# A nanobody against a non-canonical NTP hydrolase

The starting design was a 122-residue nanobody modelled against a largely helical, acidic face of an NTP pyrophosphatase from Alphaproteobacteria.

Target sequence: MTRFPPKMSHLENEAHNGIEALQQLAHETAKNAGWYTDPATGEKVERNFGEVVALMHSELSEALEADRKGSKDDKLHWRDGREVEFADCILRILDTAAALNLDVAGALIEKNRYNRQRADHKLQNRVAEGGKKY

Starting nanobody: QVQLVESGGGLVQAGGSLRLSCAASGRLEDIYLVGWFRQAPGKERDIVAAINRLGDPTYYADSVKGRFTISRDNAKNTVYLQMNSLKPEDTAVYYCNAILSKWGSPPGYRSWGQGTQVTVSS

Co-folded model of the target and the binder:
Amino acid sequence: MTRFPPKMSHLENEAHNGIEALQQLAHETAKNAGWYTDPATGEKVERNFGEVVALMHSELSEALEADRKGSKDDKLHWRDGREVEFADCILRILDTAAALNLDVAGALIEKNRYNRQRADHKLQNRVAEGGKKY
Amino acid sequence: QVQLVESGGGLVQAGGSLRLSCAASGRLEDIYLVGWFRQAPGKERDIVAAINRLGDPTYYADSVKGRFTISRDNAKNTVYLQMNSLKPEDTAVYYCNAILSKWGSPPGYRSWGQGTQVTVSS
Repeated sequence: MTRFPPKMSHLENEAHNGIEALQQLAHETAKNAGWYTDPATGEKVERNFGEVVALMHSELSEALEADRKGSKDDKLHWRDGREVEFADCILRILDTAAALNLDVAGALIEKNRYNRQRADHKLQNRVAEGGKKY
Repeated sequence: QVQLVESGGGLVQAGGSLRLSCAASGRLEDIYLVGWFRQAPGKERDIVAAINRLGDPTYYADSVKGRFTISRDNAKNTVYLQMNSLKPEDTAVYYCNAILSKWGSPPGYRSWGQGTQVTVSS
């Protein structure tokens, strides 16, 4: 059961739905590529969590390298390499979320809402207290 | 296809050190991610450390952090696992394997090799 925050705004609802759809697409891509099937037995397998996280880290490392070299993606030649490596990392996260039944879409909305409220509260407190600086 | 062969295992006393080698038969820089794994008797094979093709260590299992160091020497076509402060719990067969390229590639493992036995005596 997906845990929703209290009533979402239209934009939050659209974002949540978009993330859910992308998660489905990513997971189907990984399944079709055989990531969850033992090639020797045909049986379903669970992916090692440490391994999937290592792959996520490696995508971010590739993004740093692309930034250093100013390079384009080697397959999507028209795209900044950083764009593609960030996208690859996101796809791995969403695929993993699907495989482990983690509500990343809900968490994203709730955490962003929490962070926005913290920022607003901090600004209002500074103004209310005579504009103290750090 | 690039083959990876493990070596460097042996018998060592607790507190000792070993350096494992993972030698590639082809260009090591063509392998996006290399992982060291271990399998103790009766247990699943678990990832211990990983290093990407840029030489950045991208993962260490909590049980080995601060004791093990993964490194990569493309000129020698070899990935190393330096194992310090060894404990009896580190006893296992150690394997290296390629984790395949970027998103959308086939599953991450090639054929597993024979591995190299590490035995840590108390």

Numbering is sequential along each chain, with no antibody scheme. In CDR1, Tyr32 and Leu33 rested on target Leu55, while CDR2 followed the same helix, pairing Arg53 with target Glu62. In CDR3, Lys102 formed a salt bridge with target Glu85, Trp103 lay between helices, and Pro107 met the target loop carrying Trp35.

All structures and effects described here are computed predictions, unverified by experiment. Each variant was built from the best design up to that point, called the baseline, and compared with it.

## CDR3 and the helical face

Next to the baseline, the Trp103Lys variant was predicted to bind worse. Tryptophan had nestled among target Ala26, Thr29, Ala30, Asp88, Leu91, Arg92 and Asp95. With lysine, the nanobody could not be placed reliably, suggesting that a positive charge was no substitute for the broad ring, despite the nearby aspartates.

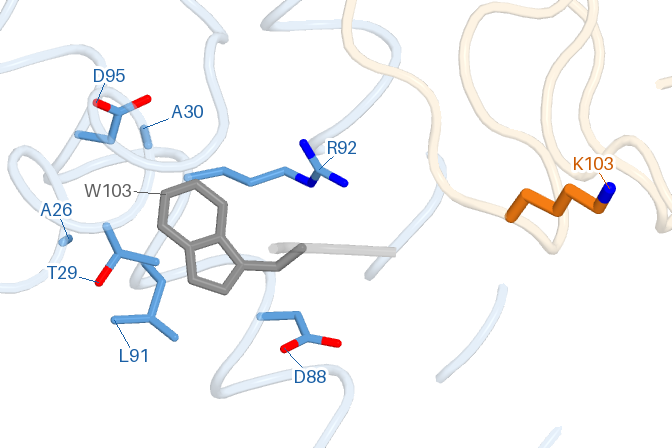
Trp103Lys overlaid on the earlier pose, with the old side chain gray, the new one orange and target residues, including Ala30, Leu91 and Arg92, blue. Each close-up shows one of several predicted models, with close polar atoms joined by dashes; the discussion ignores those that don't recur across predictions.

Tyr32Arg + Asn52Asp + Lys102Thr left predicted affinity about as it was. Arg32 traded tyrosine's packing on target Leu55 and Ser58 for salt bridges to target Glu59, Glu62 and Glu85, and Asp52 preserved a hydrogen bond to target Ser61. Thr102 gave up lysine's salt bridge, so gains and losses may have cancelled. The baseline stood.

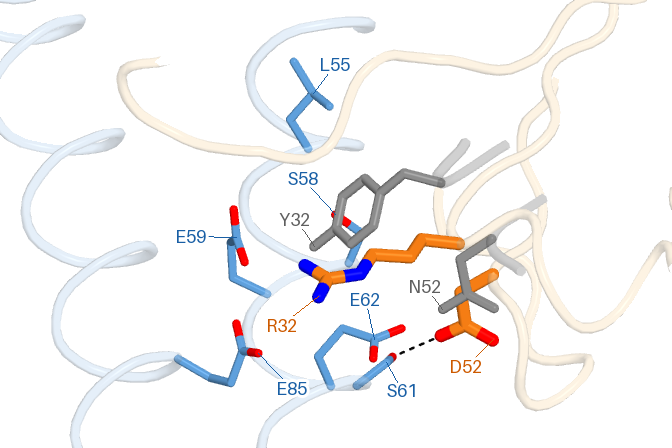
Tyr32Arg and Asn52Asp with target Glu59, Ser61, Glu62 and Glu85.

The Ile99Leu change was essentially neutral for modelled binding and was not kept. Leucine still touched target Glu51 but no longer reached target Leu55, so the site apparently tolerated a reshaped aliphatic side chain.

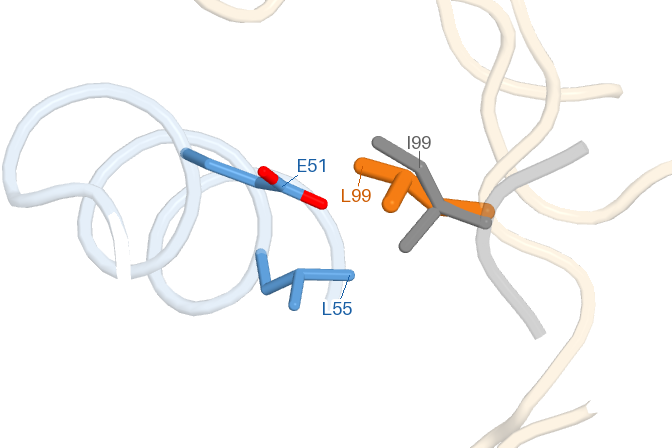
Ile99Leu with target Glu51 and Leu55.

## Around target Trp35 and Glu51

The Gly108Pro variant was predicted to bind better than the baseline and replaced it. Glycine had made no lasting contact, whereas proline lay against target Trp35. Framework Phe37 also gained contact with target Glu51 as binder Ile99 lost it. Proline packs well on aromatic rings and restricts the backbone, and either property may have helped.

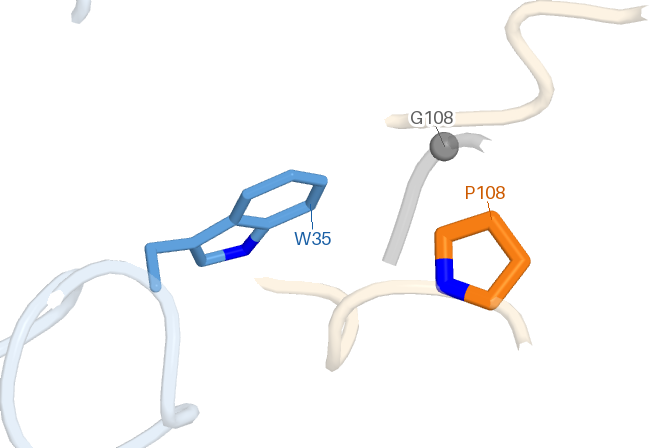
Gly108Pro beside target Trp35, with the old binder overlaid on the new pose.

Thr58Ser + Asn97His + Pro106Gly improved computed affinity and was carried forward. Binder Ser58 stayed against target Ala54 and exchanged packing on target His57 for a backbone hydrogen bond. His97 hydrogen-bonded to target Glu51, where asparagine had lacked a regular partner. Gly106, like proline, only grazed the target, and binder Ser101 and Ser105 lost backbone hydrogen bonds. This variant alone could not apportion the credit.

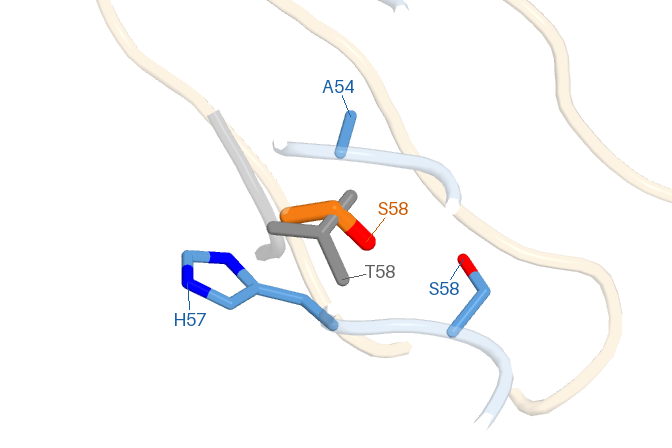
Thr58Ser with target Ala54, His57 and Ser58.

## Along the target helix from Glu51 to Glu65

The Tyr32Phe + Leu33Asn + Leu54Pro change was roughly neutral for predicted binding and was not adopted. Phe32 kept the ring packing without the hydrogen bonds to target Glu59, Asn33 bonded to target Ser58, and Pro54 touched only target Ser61. Binder Asp56 and His97 lost their hydrogen bonds, perhaps offset by new backbone bonds from Trp103 and Gly106.

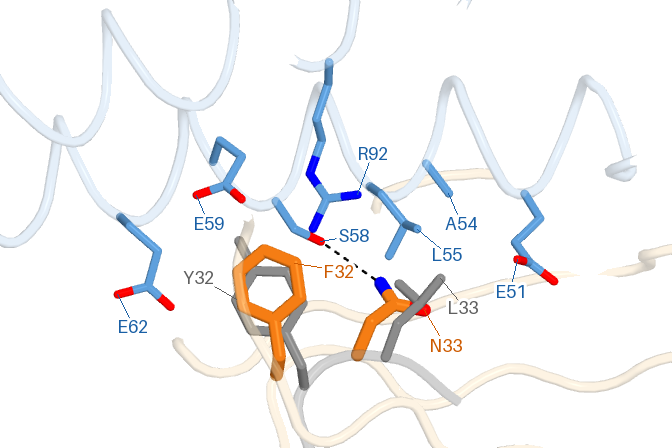
Tyr32Phe and Leu33Asn with target Leu55, Ser58, Glu59 and Glu62.

Compared with the baseline, Leu54Val + Ile99Phe + Gly106Ala was predicted to bind far worse. The shorter Val54 reached target Glu65 but no longer Ser61 or Glu62. Phe99 and Ala106 kept their predecessors' partners, yet His97 lost its bond to target Glu51. The bulky ring may have disturbed its neighbours, although no edit was isolated.

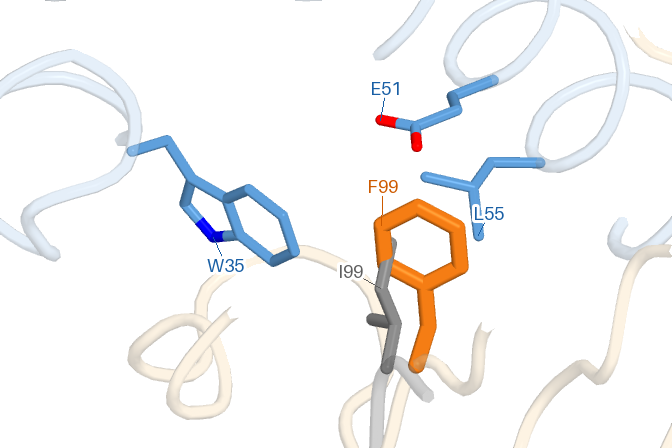
Ile99Phe with target Trp35, Glu51 and Leu55.

Asp56Ser weakened predicted affinity. Aspartate had hydrogen-bonded to target Ser61, while serine found no stable partner, plausibly because it lacked the carboxylate's reach and strength as an acceptor.

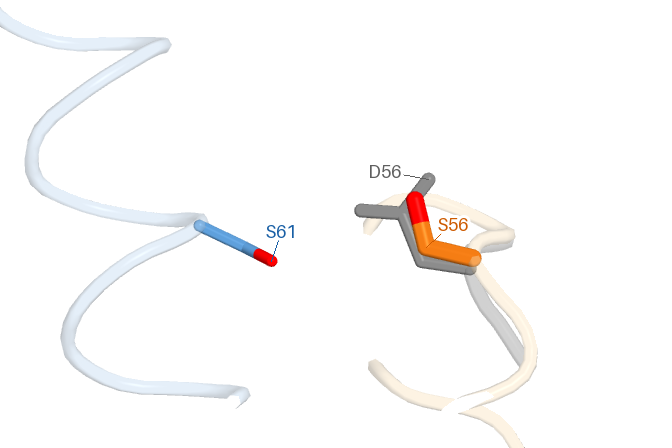
Asp56Ser with target Ser61.

## The acidic cluster and neighbouring polar contacts

The Lys102Leu change hurt modelled binding. In this baseline, lysine formed salt bridges with target Glu59, Glu85 and Asp88, whereas leucine merely brushed target Trp35 and Arg92. The cluster appeared to favor a positive charge. Threonine may have been tolerated earlier because binder Arg32 supplied one.

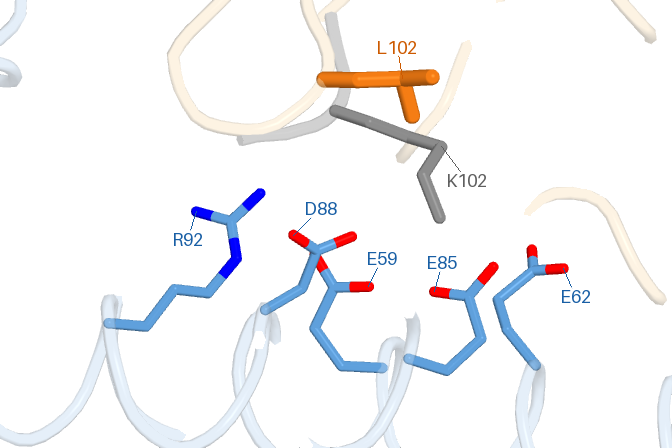
Lys102Leu with target Glu59, Glu85, Asp88 and Arg92.

Next to the baseline, the His97Asn variant was predicted to bind far worse. Histidine had bonded to target Glu51, and the reversion left no dependable model of the complex. This isolated histidine as important in this background, even though earlier designs had docked with asparagine.

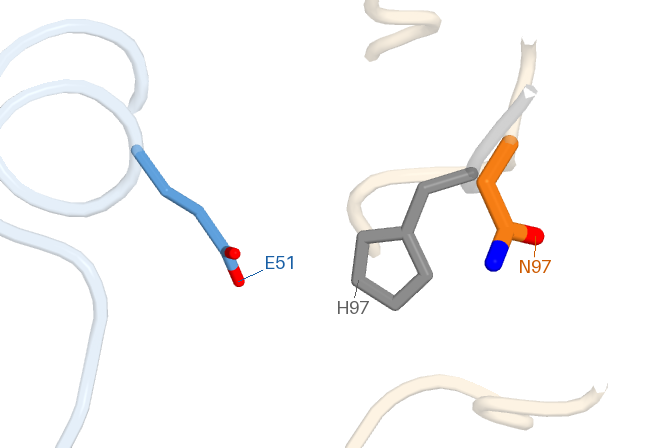
His97Asn with target Glu51.

Asp56Tyr lowered computed affinity. Tyrosine leaned on target Ser61 without reproducing aspartate's hydrogen bond. Together with the serine result, this suggested that the carboxylate suited the site better than packing alone.

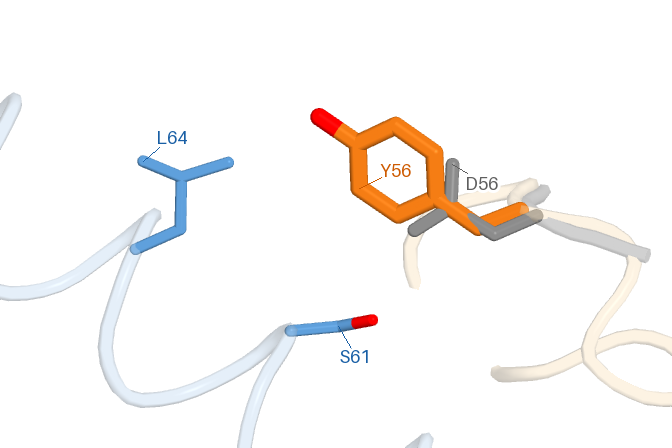
Asp56Tyr with target Ser61 and Leu64.

## The target Leu55 patch and its surroundings

The Leu33Lys + Asp56Asn + Ile99Phe change severely hurt predicted binding and gave no trustworthy pose. Leu33 had covered target Ala54 and Leu55, a nonpolar patch probably ill suited to lysine. However, the variant also removed the carboxylate facing target Ser61 and enlarged the side chain beside target Trp35, so the cause remained unresolved.

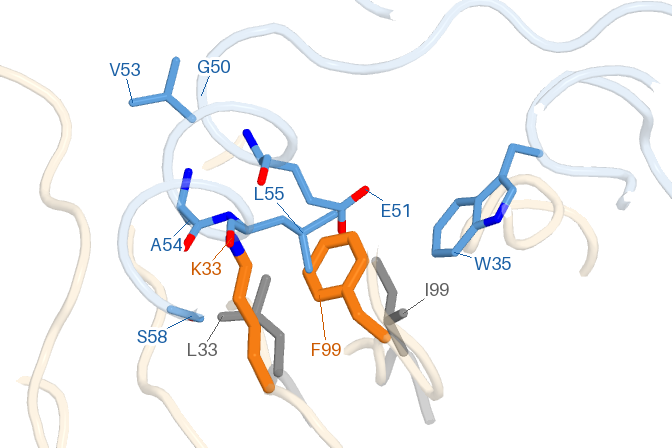
Leu33Lys and Ile99Phe overlaid on the earlier pose, with target Trp35, Glu51, Ala54 and Leu55.

The Tyr109Gly variant was predicted to bind better and became the baseline. Neither residue made a persistent target contact, but binder Trp103 gained a backbone hydrogen bond to target Glu59. The effect was presumably indirect, with glycine allowing CDR3 to settle differently.

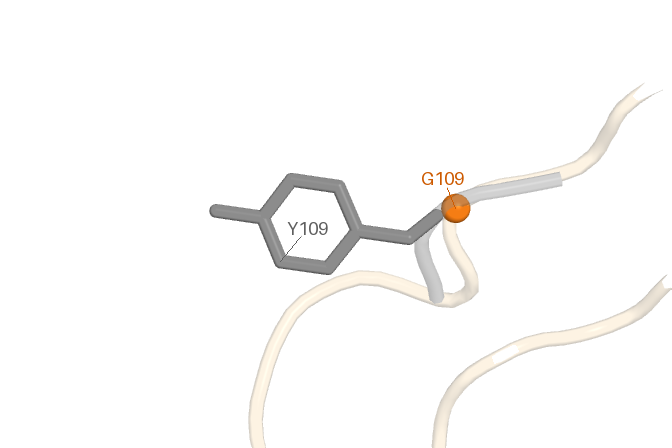
Tyr109Gly, with no target residue near enough to be drawn.

Tyr32Asn + Tyr59Phe + Ile99Thr greatly weakened predicted affinity. Tyr32 had packed along the helix and hydrogen-bonded to target Ser58 and Glu59, while asparagine scarcely reached the surface. Phe59 stayed on target Gly50. Thr99 lost contact with target Leu55 and bonded to target Glu51, which lost its contacts with binder Phe37 and His97. Reduced packing probably contributed, although the individual effects were not separated.

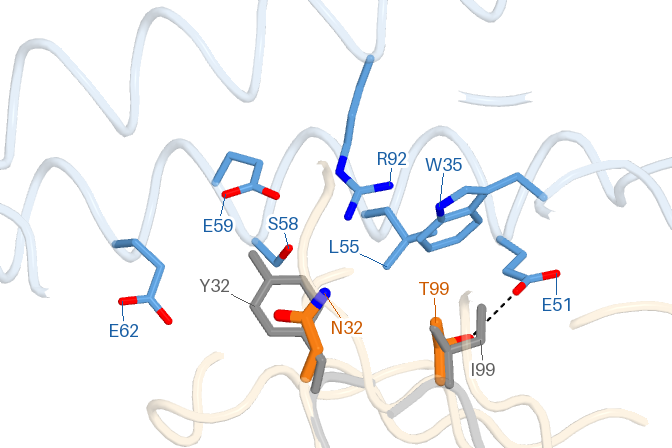
Tyr32Asn and Ile99Thr with target Trp35, Glu51, Leu55, Ser58 and Glu59.

The His97Asn change, repeated on the baseline containing Gly109, sharply hurt modelled binding. This time a pose was obtained, and asparagine failed to replace histidine's bond to target Glu51. Binder Tyr32 and Trp103 also lost backbone-mediated bonds to target Ser58 and Glu59, respectively, suggesting that the disturbance spread across the interface.

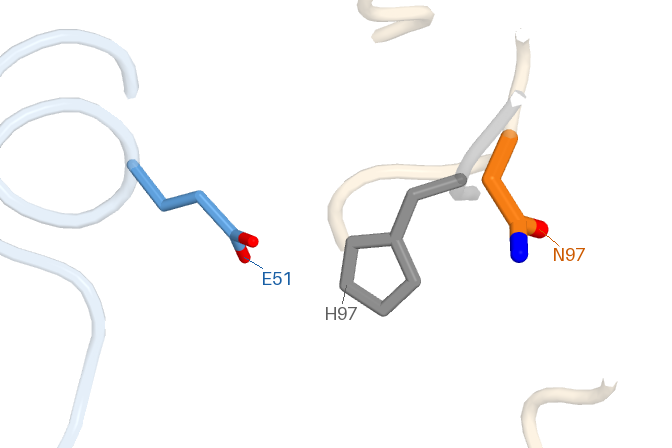
His97Asn beside target Glu51.

Against the baseline, Ala50Ile + Asn52Tyr + Ile99Asp was predicted to bind far worse and could not be positioned reliably. Ala50 had lightly touched target Ala54, and Asn52 had bonded to target Ser61, so larger residues may have crowded the helix. Asp99 also put a negative charge where isoleucine had met target Trp35, Glu51 and Leu55. Any of these could have contributed.

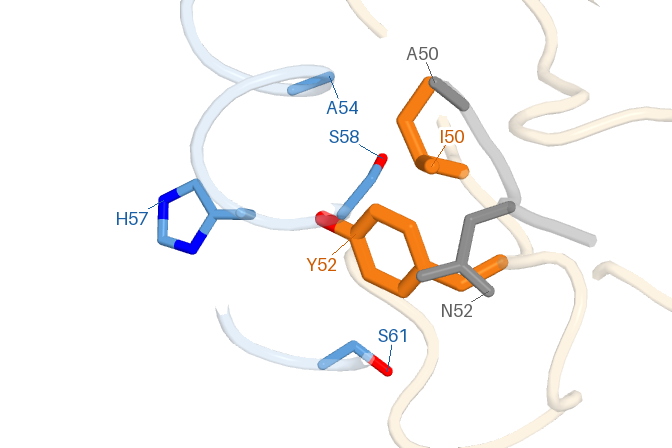
Asn52Tyr and Ala50Ile with target Ala54, His57, Ser58 and Ser61.

## The interface as a whole

The best design carried Thr58Ser + Asn97His + Pro106Gly + Gly108Pro + Tyr109Gly. It was predicted to bind far better than the starting nanobody, with a confidently modelled interface.

Final nanobody: QVQLVESGGGLVQAGGSLRLSCAASGRLEDIYLVGWFRQAPGKERDIVAAINRLGDPSYYADSVKGRFTISRDNAKNTVYLQMNSLKPEDTAVYYCHAILSKWGSGPPGRSWGQGTQVTVSS

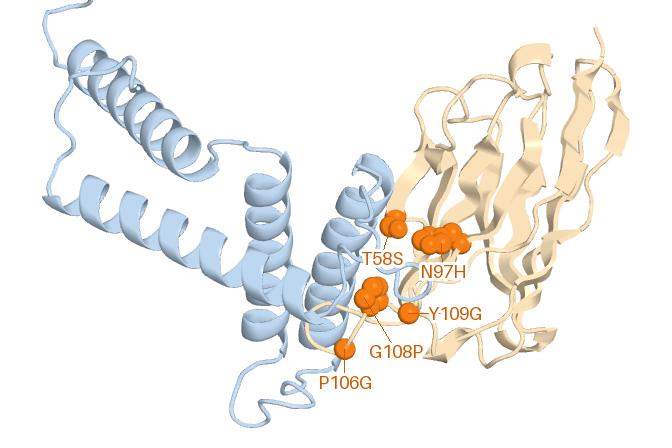
The final complex, with the target pale blue, the binder pale orange and side chains that differ from the start as orange spheres.

The predictions favored a binder combining hydrophobic packing with partners for the target's acidic residues. In CDR3, that meant a broad aromatic ring at 103, a positive charge at 102, histidine at 97 facing target Glu51, and an aliphatic residue at 99. Proline at 108 suited target Trp35, while glycine at 109 helped without direct contact. Along the helix, aspartate was preferred at binder position 56. Combined edits suggested, less firmly, that position 32 needed an aromatic ring or a long cationic side chain.

The predictions disfavored lysine at 103, asparagine in place of His97, serine or tyrosine at 56, and removing the charge at 102 without supplying one nearby. Bulky or polar residues at 99, lysine at 33, asparagine at 32 and large residues at 50 and 52 also warranted caution, although each was tested only alongside other edits.